Refining a minibinder against a phage nuclease

A site that mixes greasy side chains, exposed backbone and charged groups poses a chemical problem: a binder has to cover the nonpolar surface without leaving polar atoms stranded. The target here is the recombination enhancement, RecA-dependent nuclease of an unclassified Caudoviricetes virus, possibly just one domain of it, and the binder is a helical protein of 65 residues. Structures and binding outcomes throughout are computed predictions, not measurements.

Target sequence: MSIDYSTFAFPKGSPKIKKKVQIKNKTNKLAYKEKKRESILTDNMERCYICGSKKCDIHEIFGGCRRQKSIEHKLVIPVCRHDHSNIRNFENWLHKTAQKKFEETHTREEFIKEFGKSFI

Starting binder: SPRARRMVEVAREIIEDLRENPQPDAERVLENLVRRMKAAGLEEELRELRERYEMPPAVERLFSQ

Backbone model:
């Protein structure tokens, strides 16, 4: 697929280090979620979403200028190094999968507003 | 195994996606997954997929090898 988007350009930004609070059960809950990266697509972030292999990186389903929206809505998946290098092969299926999941709790119009178009 | 179950689930989802929206890229991905599943010894699971779903011709050829 050859589409001339600016979606492959990342906006500038870096994670911020939050001050640790003394309260054990509530320390920096936001930073913990960002570091761990929960997903609405899978309960298992320890195994590759494609092949089930261990040792994964976190892949944002919608990239470029939509990367932060993917993170915000937990549209992320664990992917092993091999499948991460080849993730483009799964892109169309992953876009549809993520949209279907998002729309279980949102409208199609809300999805298009957040991600620019419908993939279904 | 967890890997086996995951690959079967992904294959099923891609097959269903192909039935709704045929695309060459997804067909090639399915072929790759089927090769990996055969190499992992998942013949029973592949047979069940074949019985339930119509496979693309290129994928069907993998079962006769």
């Amino acid at each position: 697929m050859s589409i001339d988007y600016s979606t492959f350009a990342f906006p500038k930004g870096s994670p911020k280090i939050k001050k640790k609070v003394q309260i054990k059960n509530k320390t920096n809950k936001l930073a913990y979620k960002e570091k761990k990266r929960e997903s609405i697509l899978t309960d298992n972030m320890e195994r590759c979403y494609i092949c089930g292999s261990k040792k994964c990186d976190i892949h944002e389903i919608f990239g470029g200028c939509r990367r932060q929206k993917s993170i915000e809505h937990k549209l992320v998946i664990p992917v092993c190094r091999h499948d991460h290098s080849n993730i483009r092969n799964f892109e169309n299926w992953l876009h549809k999968t993520a949209q279907k999941k998002f729309e279980e709790t949102h409208t199609r119009e809300e999805f298009i507003k957040e991600f620019g178009k419908s993939f279904i | 195994s967890p890997r086996a179950r995951r690959m079967v689930e992904v294959a099923r989802e891609i097959i269903e996606d192909l039935r709704e929206n045929p695309q060459p890229d997804a067909e090639r991905v399915l072929e790759n997954l089927v090769r990996r599943m055969k190499a992992a010894g998942l013949e029973e699971e592949l047979r069940e997929l074949r019985e339930r779903y119509e496979m693309p011709p290129a994928v069907e050829r993998l079962f006769s090898q």

The site joins a target loop, running from Arg47 to Ser53, to a helical surface bearing Asp83, Asn89, Phe90, Trp93 and Lys96. The binder's first helix lies across both, with Pro2, Arg3, Arg6 and Met7 at the loop, Val10 between the target's Ile50 and Trp93, and Glu13, Ile14 and Asp17 farther along. Its second helix contributes Val29 and Arg36. Each trial makes one or more replacements in the running best, initially this starting binder.

1. Predicted binding after E13V is on par with that of the running best. The binder's Glu13, on the first helix, rests against the target's Trp93, and valine does likewise in a slightly different arrangement of the complex. The acid group therefore seems dispensable, but a nonpolar substitute brings no advantage. The replacement is not kept.

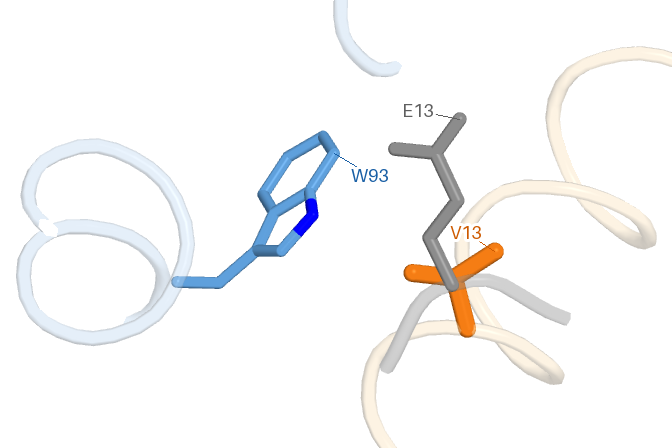
E13V beside the target's Trp93, with the old side chain in gray, the new one in orange and target residues in blue. Throughout, dashed lines are the polar contacts of just the one model drawn; some don't hold up in repeat predictions, and the text doesn't count them.

2. With R6N, predicted binding deteriorates sharply. The binder's Arg6 lies along the target's Tyr49, Cys51 and Gly52 and hydrogen-bonds to the Tyr49 backbone. With asparagine, the binder cannot be placed reliably on the target. Asparagine can also donate hydrogen bonds, but it probably lacks the reach to make this one while covering the loop. Arg6 stays.

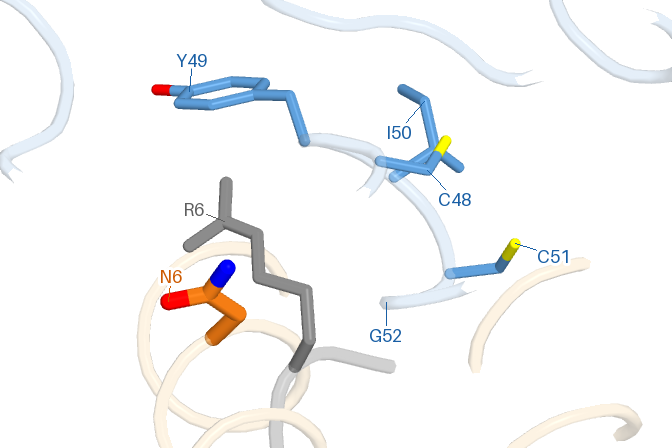
R6N with the target loop from Cys48 to Gly52.

3. R3H+R6N probably brings a large loss in affinity, according to the prediction. Besides Arg6, it removes the binder's Arg3, which touches the target's Gly52 and hydrogen-bonds to Ser53. Again no dependable complex emerges, and the pair is dropped. Since R6N suffices for that result, all we learn about His3 is that it offers no rescue.

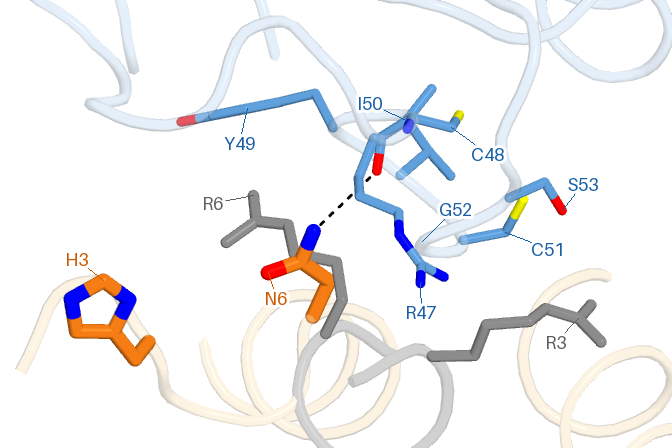
R3H+R6N with the target loop from Arg47 to Ser53.

4. In the L33I variant, predicted recognition of the target is greatly improved. Leu33, on the binder's second helix, only grazes the target's Phe90, whereas isoleucine settles against Ile50. The binder also shifts: its Asp17 trades the target's Lys96 for Lys100, and its Asp25 pairs with Lys96 and touches Asn92. Moving a branch closer to the backbone changes shape without changing size, and the benefit may come from this reseating as much as from the local contact. This becomes the running best.

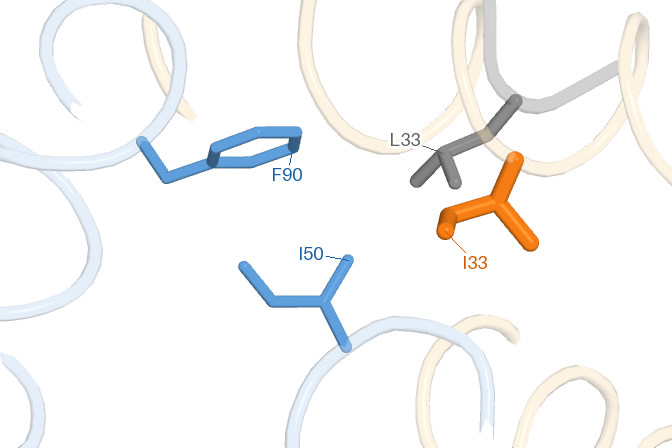
L33I with the target's Ile50 and Phe90.

5. Once R6H+Q23M is introduced, the design is expected to bind much more weakly. Gln23, in the loop between the binder's first two helices, has little to lose beyond a faint contact with the target's Lys96. Arg6 has its backbone hydrogen bond, which a short histidine may be unable to reach. The complex becomes uncertain, as with Asn6, so position 6 is the likelier cause. Neither replacement is kept.

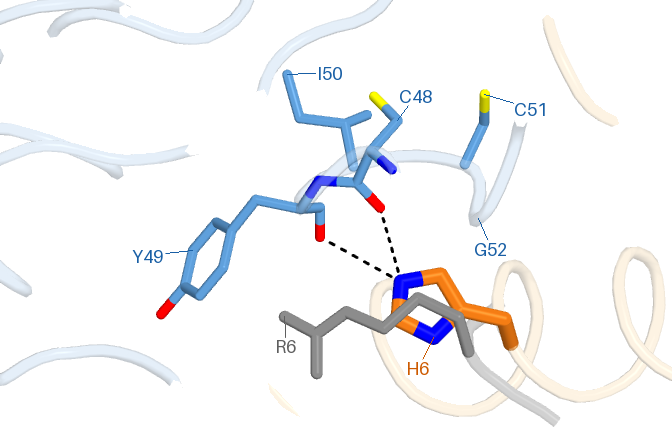
R6H with the target loop from Cys48 to Gly52.

6. In silico, R6P+R36N should lower affinity greatly. The binder's Pro6 makes no lasting contact with the target, and proline also tends to disrupt a helix at such a position. On the second helix, Arg36 gives up its salt bridge to the target's Asp83. The binder docks differently, with Asn36 hydrogen-bonding to the target's Arg47 and the backbone of Cys51 and Gly52. These new bonds apparently do not compensate, and the pair is dropped.

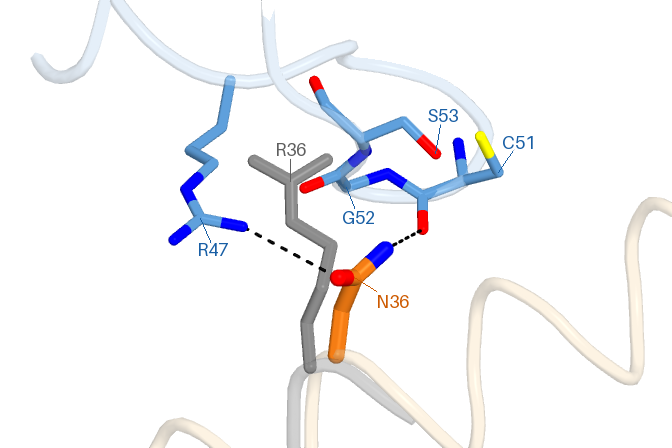
R36N with the target's Arg47, Cys51, Gly52 and Ser53, the old binder superimposed on the new pose.

7. Predicted binding after V10A+I33L is far worse than that of the running best. The binder's Ala10 touches the target's Phe90 and Trp93 but misses Ile50, while the restored Leu33 again only skims Phe90. Both positions thus let go of Ile50, and the binder shifts. Reversing the gain of trial 4 could explain much of this, so the cost of alanine is unclear. Val10 and Ile33 stay.

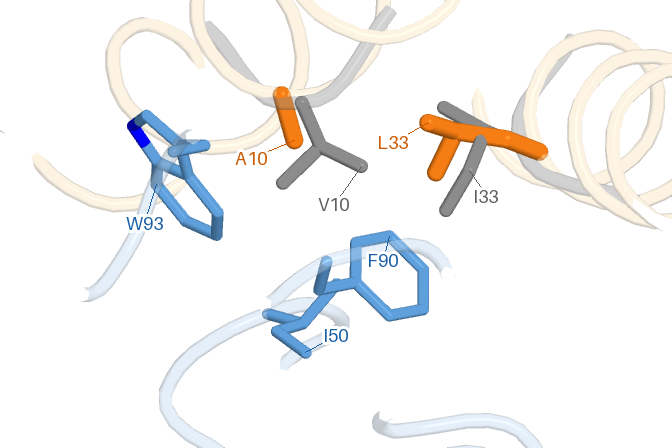
V10A+I33L with the target's Ile50, Phe90 and Trp93, the old binder superimposed on the new pose.

8. With R3A+D17Q, predicted binding improves. The binder's Ala3 still touches the target's Gly52, though the hydrogen bond to Ser53 is gone. Gln17 exchanges a salt bridge to the target's Lys100 for a hydrogen bond to Trp93, while the binder's Glu20 takes over Lys100 and its Asp25 meets Trp93. The longer, neutral glutamine may suit the edge of the indole ring, but the credit cannot be divided between the replacements. Both enter the running best.

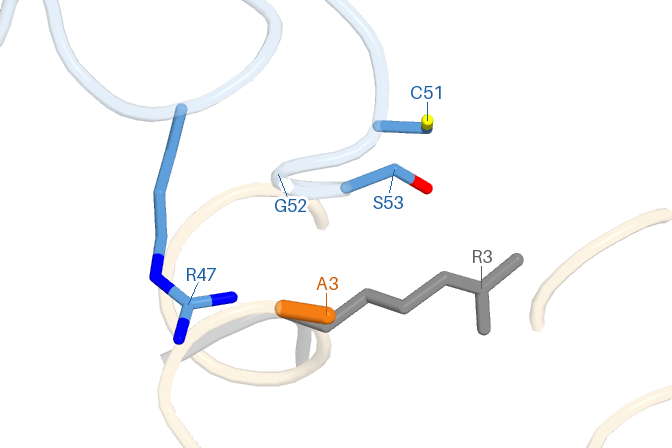
R3A with the target's Arg47, Cys51, Gly52 and Ser53.

9. V29I is predicted to cause a large loss in affinity. Val29, early in the binder's second helix, nestles against the target's Phe90 and Trp93. Isoleucine leaves both and merely brushes Asn89 and Asn92, and the binder's Asp25 loses its salt bridge to Lys96. One extra methylene group seems more than this spot can hold. The replacement is not kept.

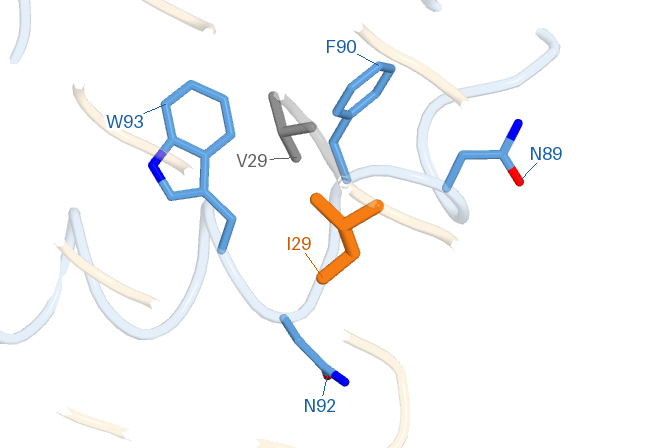
V29I with the target's Asn89, Phe90, Asn92 and Trp93.

10. In the D25N+R36M variant, predicted recognition is much poorer. The binder's Asn25 loses the salt bridge to the target's Lys96 and the contact with Trp93, retaining only a light touch on Asn92. Met36 cannot form arginine's salt bridge with the target's Asp83 and sits loosely near Ile50 and Phe90. Each replacement keeps roughly the original size but removes a charge, which suggests that at least one of these ion pairs matters. Both are dropped.

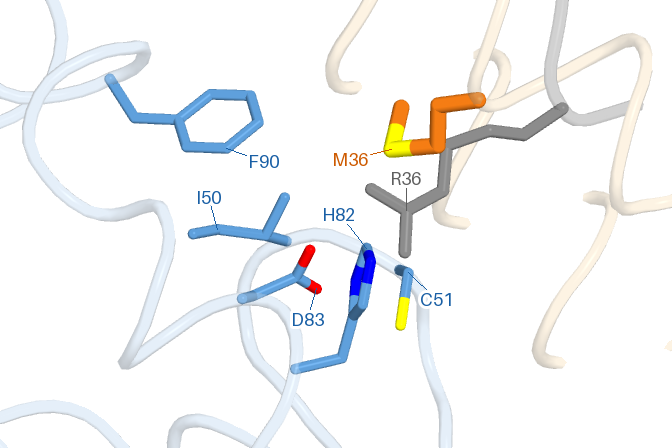
R36M with the target's Ile50, Cys51, His82, Asp83 and Phe90.

11. Once P2W+I33F is introduced, the design is predicted to bind neither more tightly nor more weakly. At the start of the binder's first helix, Trp2 extends proline's contact with the target's Arg47 to Asn44 and Gly52. Phe33 reaches both Ile50 and Phe90 of the target. There is room for the rings, but losses elsewhere, including the hydrogen bond from the binder's Gln17 to Trp93, may offset their benefit. The running best is unchanged.

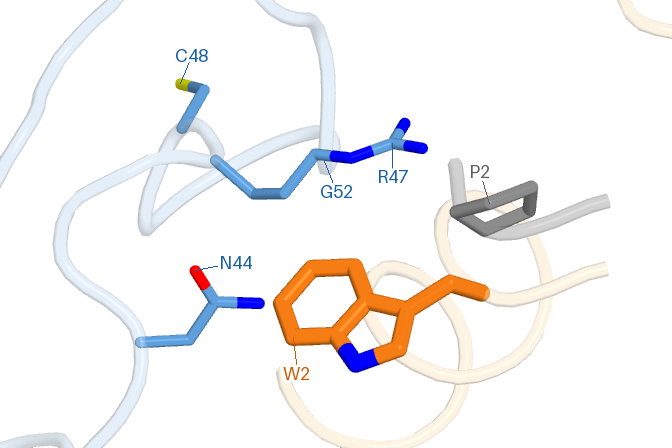
P2W with the target's Asn44, Arg47, Cys48 and Gly52.

12. In silico, A3Y+M7F should lower affinity greatly. The binder's Tyr3 adds a hydrogen bond to the target's Arg47, and Phe7 spreads from methionine's partner, Cys51, to Ile50 and Phe90. However, the binder's Pro2 leaves Arg47, its Arg6 no longer lies against Tyr49, and its Gln17 loses the hydrogen bond to Trp93. The added bulk plausibly disturbs the seating of the first helix, though either ring could be responsible. Neither is kept.

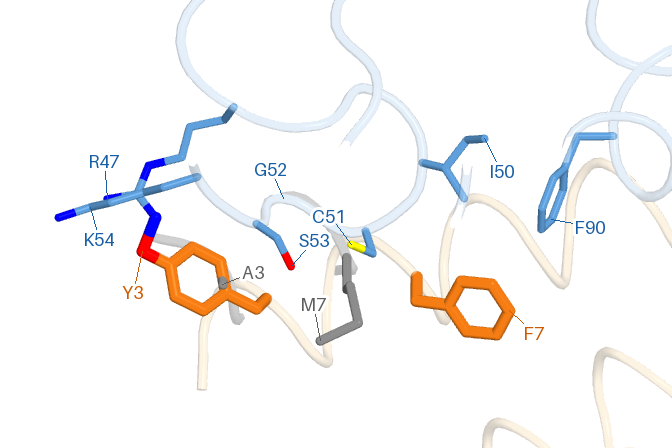
A3Y+M7F with the target's Arg47, Ile50 to Lys54, and Phe90.

13. Predicted binding after V10A+E20S is far worse than that of the running best. The binder's Ala10 keeps the target's Trp93 but again misses Ile50, and Ser20, late in the first helix, gives up the salt bridge to Lys100. The binder shifts, and its residues 2, 3 and 6 each lose contact with part of the target loop. Alanine may be too small to span the gap that valine fills, although it is not tested alone. The pair is dropped.

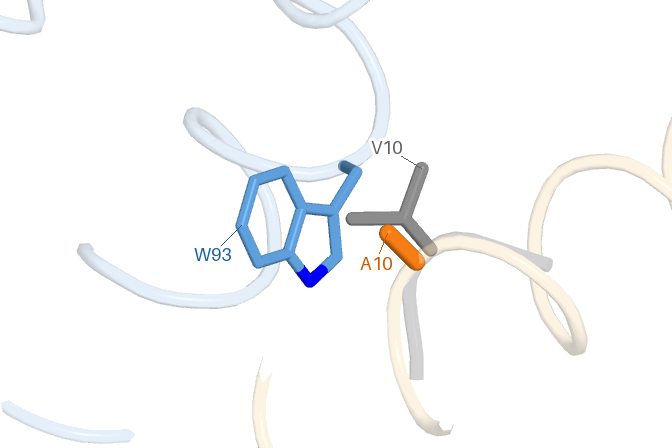
V10A with the target's Trp93, the old binder superimposed on the new pose.

14. With V10I+R36M, predicted binding deteriorates sharply. The binder's position 10 grows in the space between the target's Ile50 and Trp93, while position 36 loses the charge that pairs with Asp83. No trustworthy arrangement is found, so the new contacts are unknown. Crowding, the missing salt bridge or both could be the cause, and neither replacement is kept.

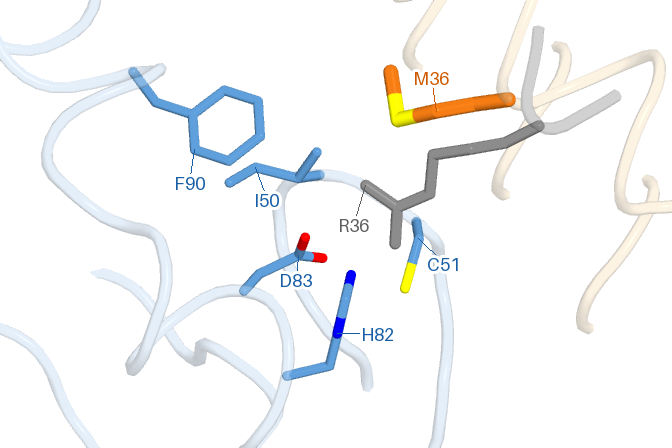
R36M with the target's Ile50, Cys51, His82, Asp83 and Phe90, the variant superimposed on the earlier design's pose.

15. R6F+R36Q probably costs a great deal of affinity, the prediction indicates. A phenylalanine side chain cannot make the hydrogen bond from the binder's Arg6 to the target's Tyr49 backbone, and neutral glutamine cannot reproduce the salt bridge from Arg36 to Asp83. The binder's placement is again unresolved, consistent with losing polar anchors on both helices. Both arginines stay.

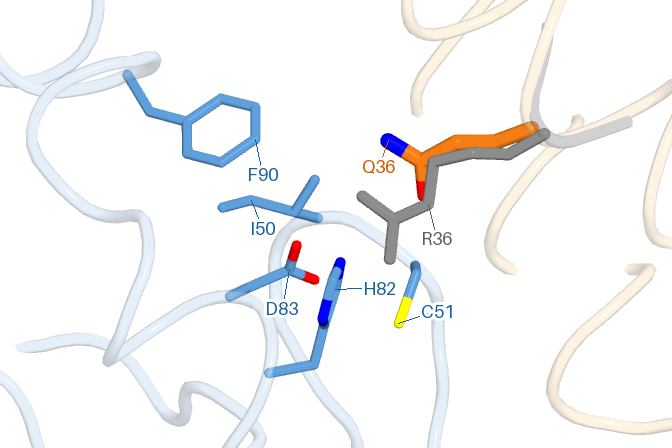
R36Q with the target's Ile50, Cys51, His82, Asp83 and Phe90, the variant superimposed on the earlier design's pose.

16. In the E20V+V29P variant, predicted recognition is improved. The binder's Val20 has no steady partner, so the salt bridge to the target's Lys100 is evidently expendable here. Pro29 keeps the target's Phe90 and Trp93 and adds Asn92. Its compact ring may fit where isoleucine does not, and proline is generally tolerated near the start of a helix. The binder's Gln17 now lies against Trp93 and Lys96, with its hydrogen bond moved to the Trp93 backbone. Neither replacement is tested alone, and both join the running best.

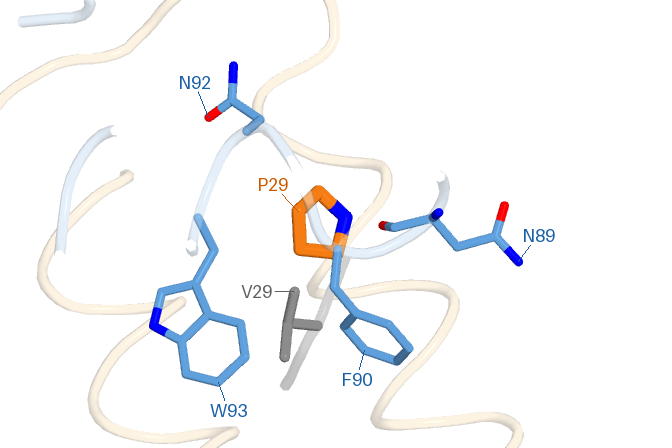
V29P with the target's Asn89, Phe90, Asn92 and Trp93.

17. Once P24D+I33A is introduced, the design is expected to bind more weakly. The binder's Ile33 by now rests against the target's Phe90, which alanine hardly reaches. In the binder's loop, Pro24 only brushes the target's Asn92, and aspartate finds no lasting partner. The binder shifts, and its Gln23 loses a hydrogen bond to Lys96. Thinner nonpolar contact or a more flexible loop could each contribute. The pair is dropped.

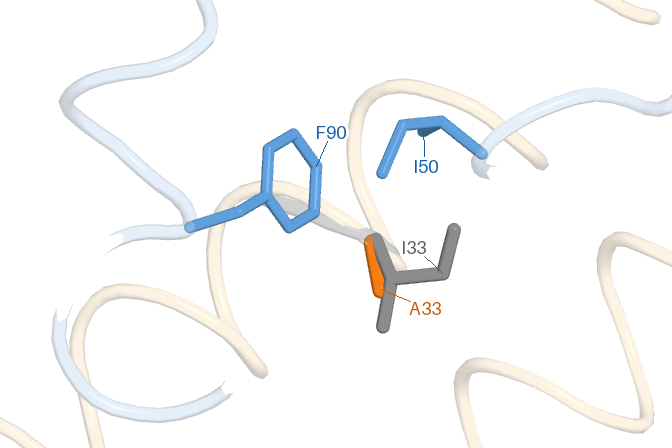
I33A with the target's Ile50 and Phe90.

18. In silico, V10L should lower affinity. The binder's Leu10 retains the target's Ile50 and Trp93 and even adds Tyr49. Farther along the helix, however, Gln17 loses its hydrogen bonds to the target's Thr97 and the Trp93 backbone, regaining its earlier bond to Trp93 instead. The larger side chain may nudge the helix out of its preferred position. Val10 stays.

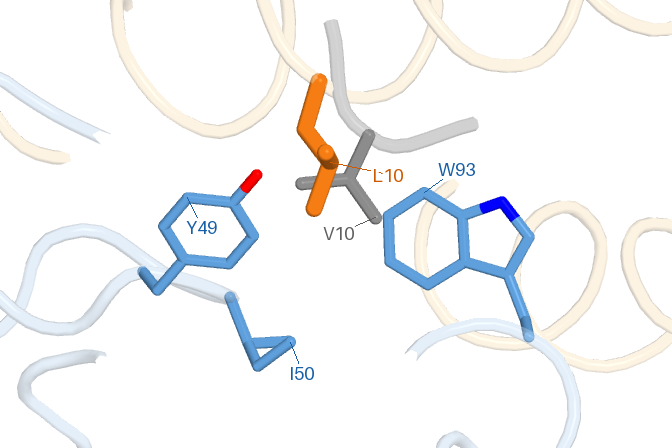
V10L with the target's Tyr49, Ile50 and Trp93.

19. Predicted binding after I14Y is far worse than that of the running best. The binder's Ile14 sits against the target's Trp93, and with tyrosine there is no reliable model of the complex. Contacts therefore cannot explain the result, but a long, rigid ring with a polar tip may not fit this nonpolar spot. The replacement is not kept.

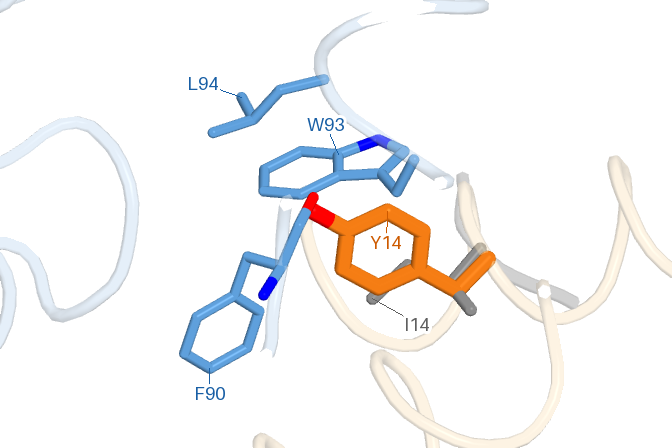
I14Y with the target's Phe90, Trp93 and Leu94, the variant superimposed on the earlier design's pose.

The best design overall comes from trial 16 and carries R3A+D17Q+E20V+V29P+L33I. Its interface is modelled with confidence, and it is predicted to bind far better than the starting binder.

Final binder: SPAARRMVEVAREIIEQLRVNPQPDAERPLENIVRRMKAAGLEEELRELRERYEMPPAVERLFSQ

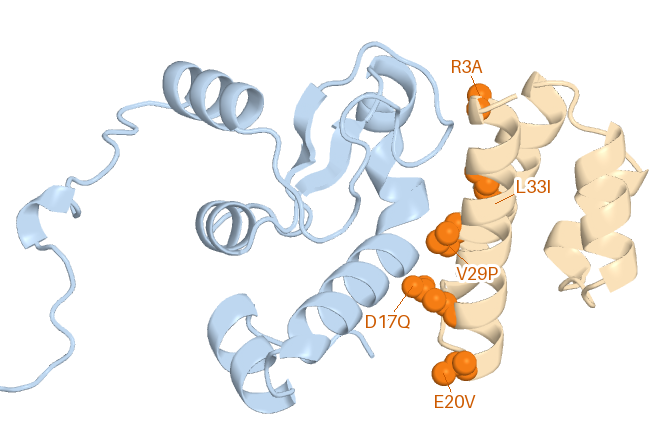
The whole final complex, with the target in pale blue, the binder in pale orange and side chains that differ from the start as orange spheres.

For this target, the predictions favor a closely fitted nonpolar center. The binder's Val10, Ile14, Pro29 and Ile33 cover the target's Ile50, Phe90 and Trp93, with Met7 alongside at Cys51. Valine is preferred at position 10, and a compact proline or valine at 29. Position 33 does well with isoleucine, and accepts phenylalanine in the one pairing tried.

Around that center, the predictions favor polar side chains with enough reach. The clearest case is the binder's Arg6, bonded to the target's Tyr49 backbone. Arg36, paired with the target's Asp83, also looks worth keeping, although it is only ever replaced together with another residue. The binder's Gln17 engages the target's Trp93 and Thr97, its Gln23 meets Lys96, and its Arg28 and Asn32 hydrogen-bond to Asn89. Binder positions 3, 13 and 20 appear not to need their original charges.

The predictions argue against replacing the binder's Arg6, neutralizing its Arg36, shrinking its positions 10 or 33, or putting leucine at 10, tyrosine at 14, isoleucine at 29 or aromatic rings at both 3 and 7. They favor side chains that fill the available space while leaving the neighboring contacts in place.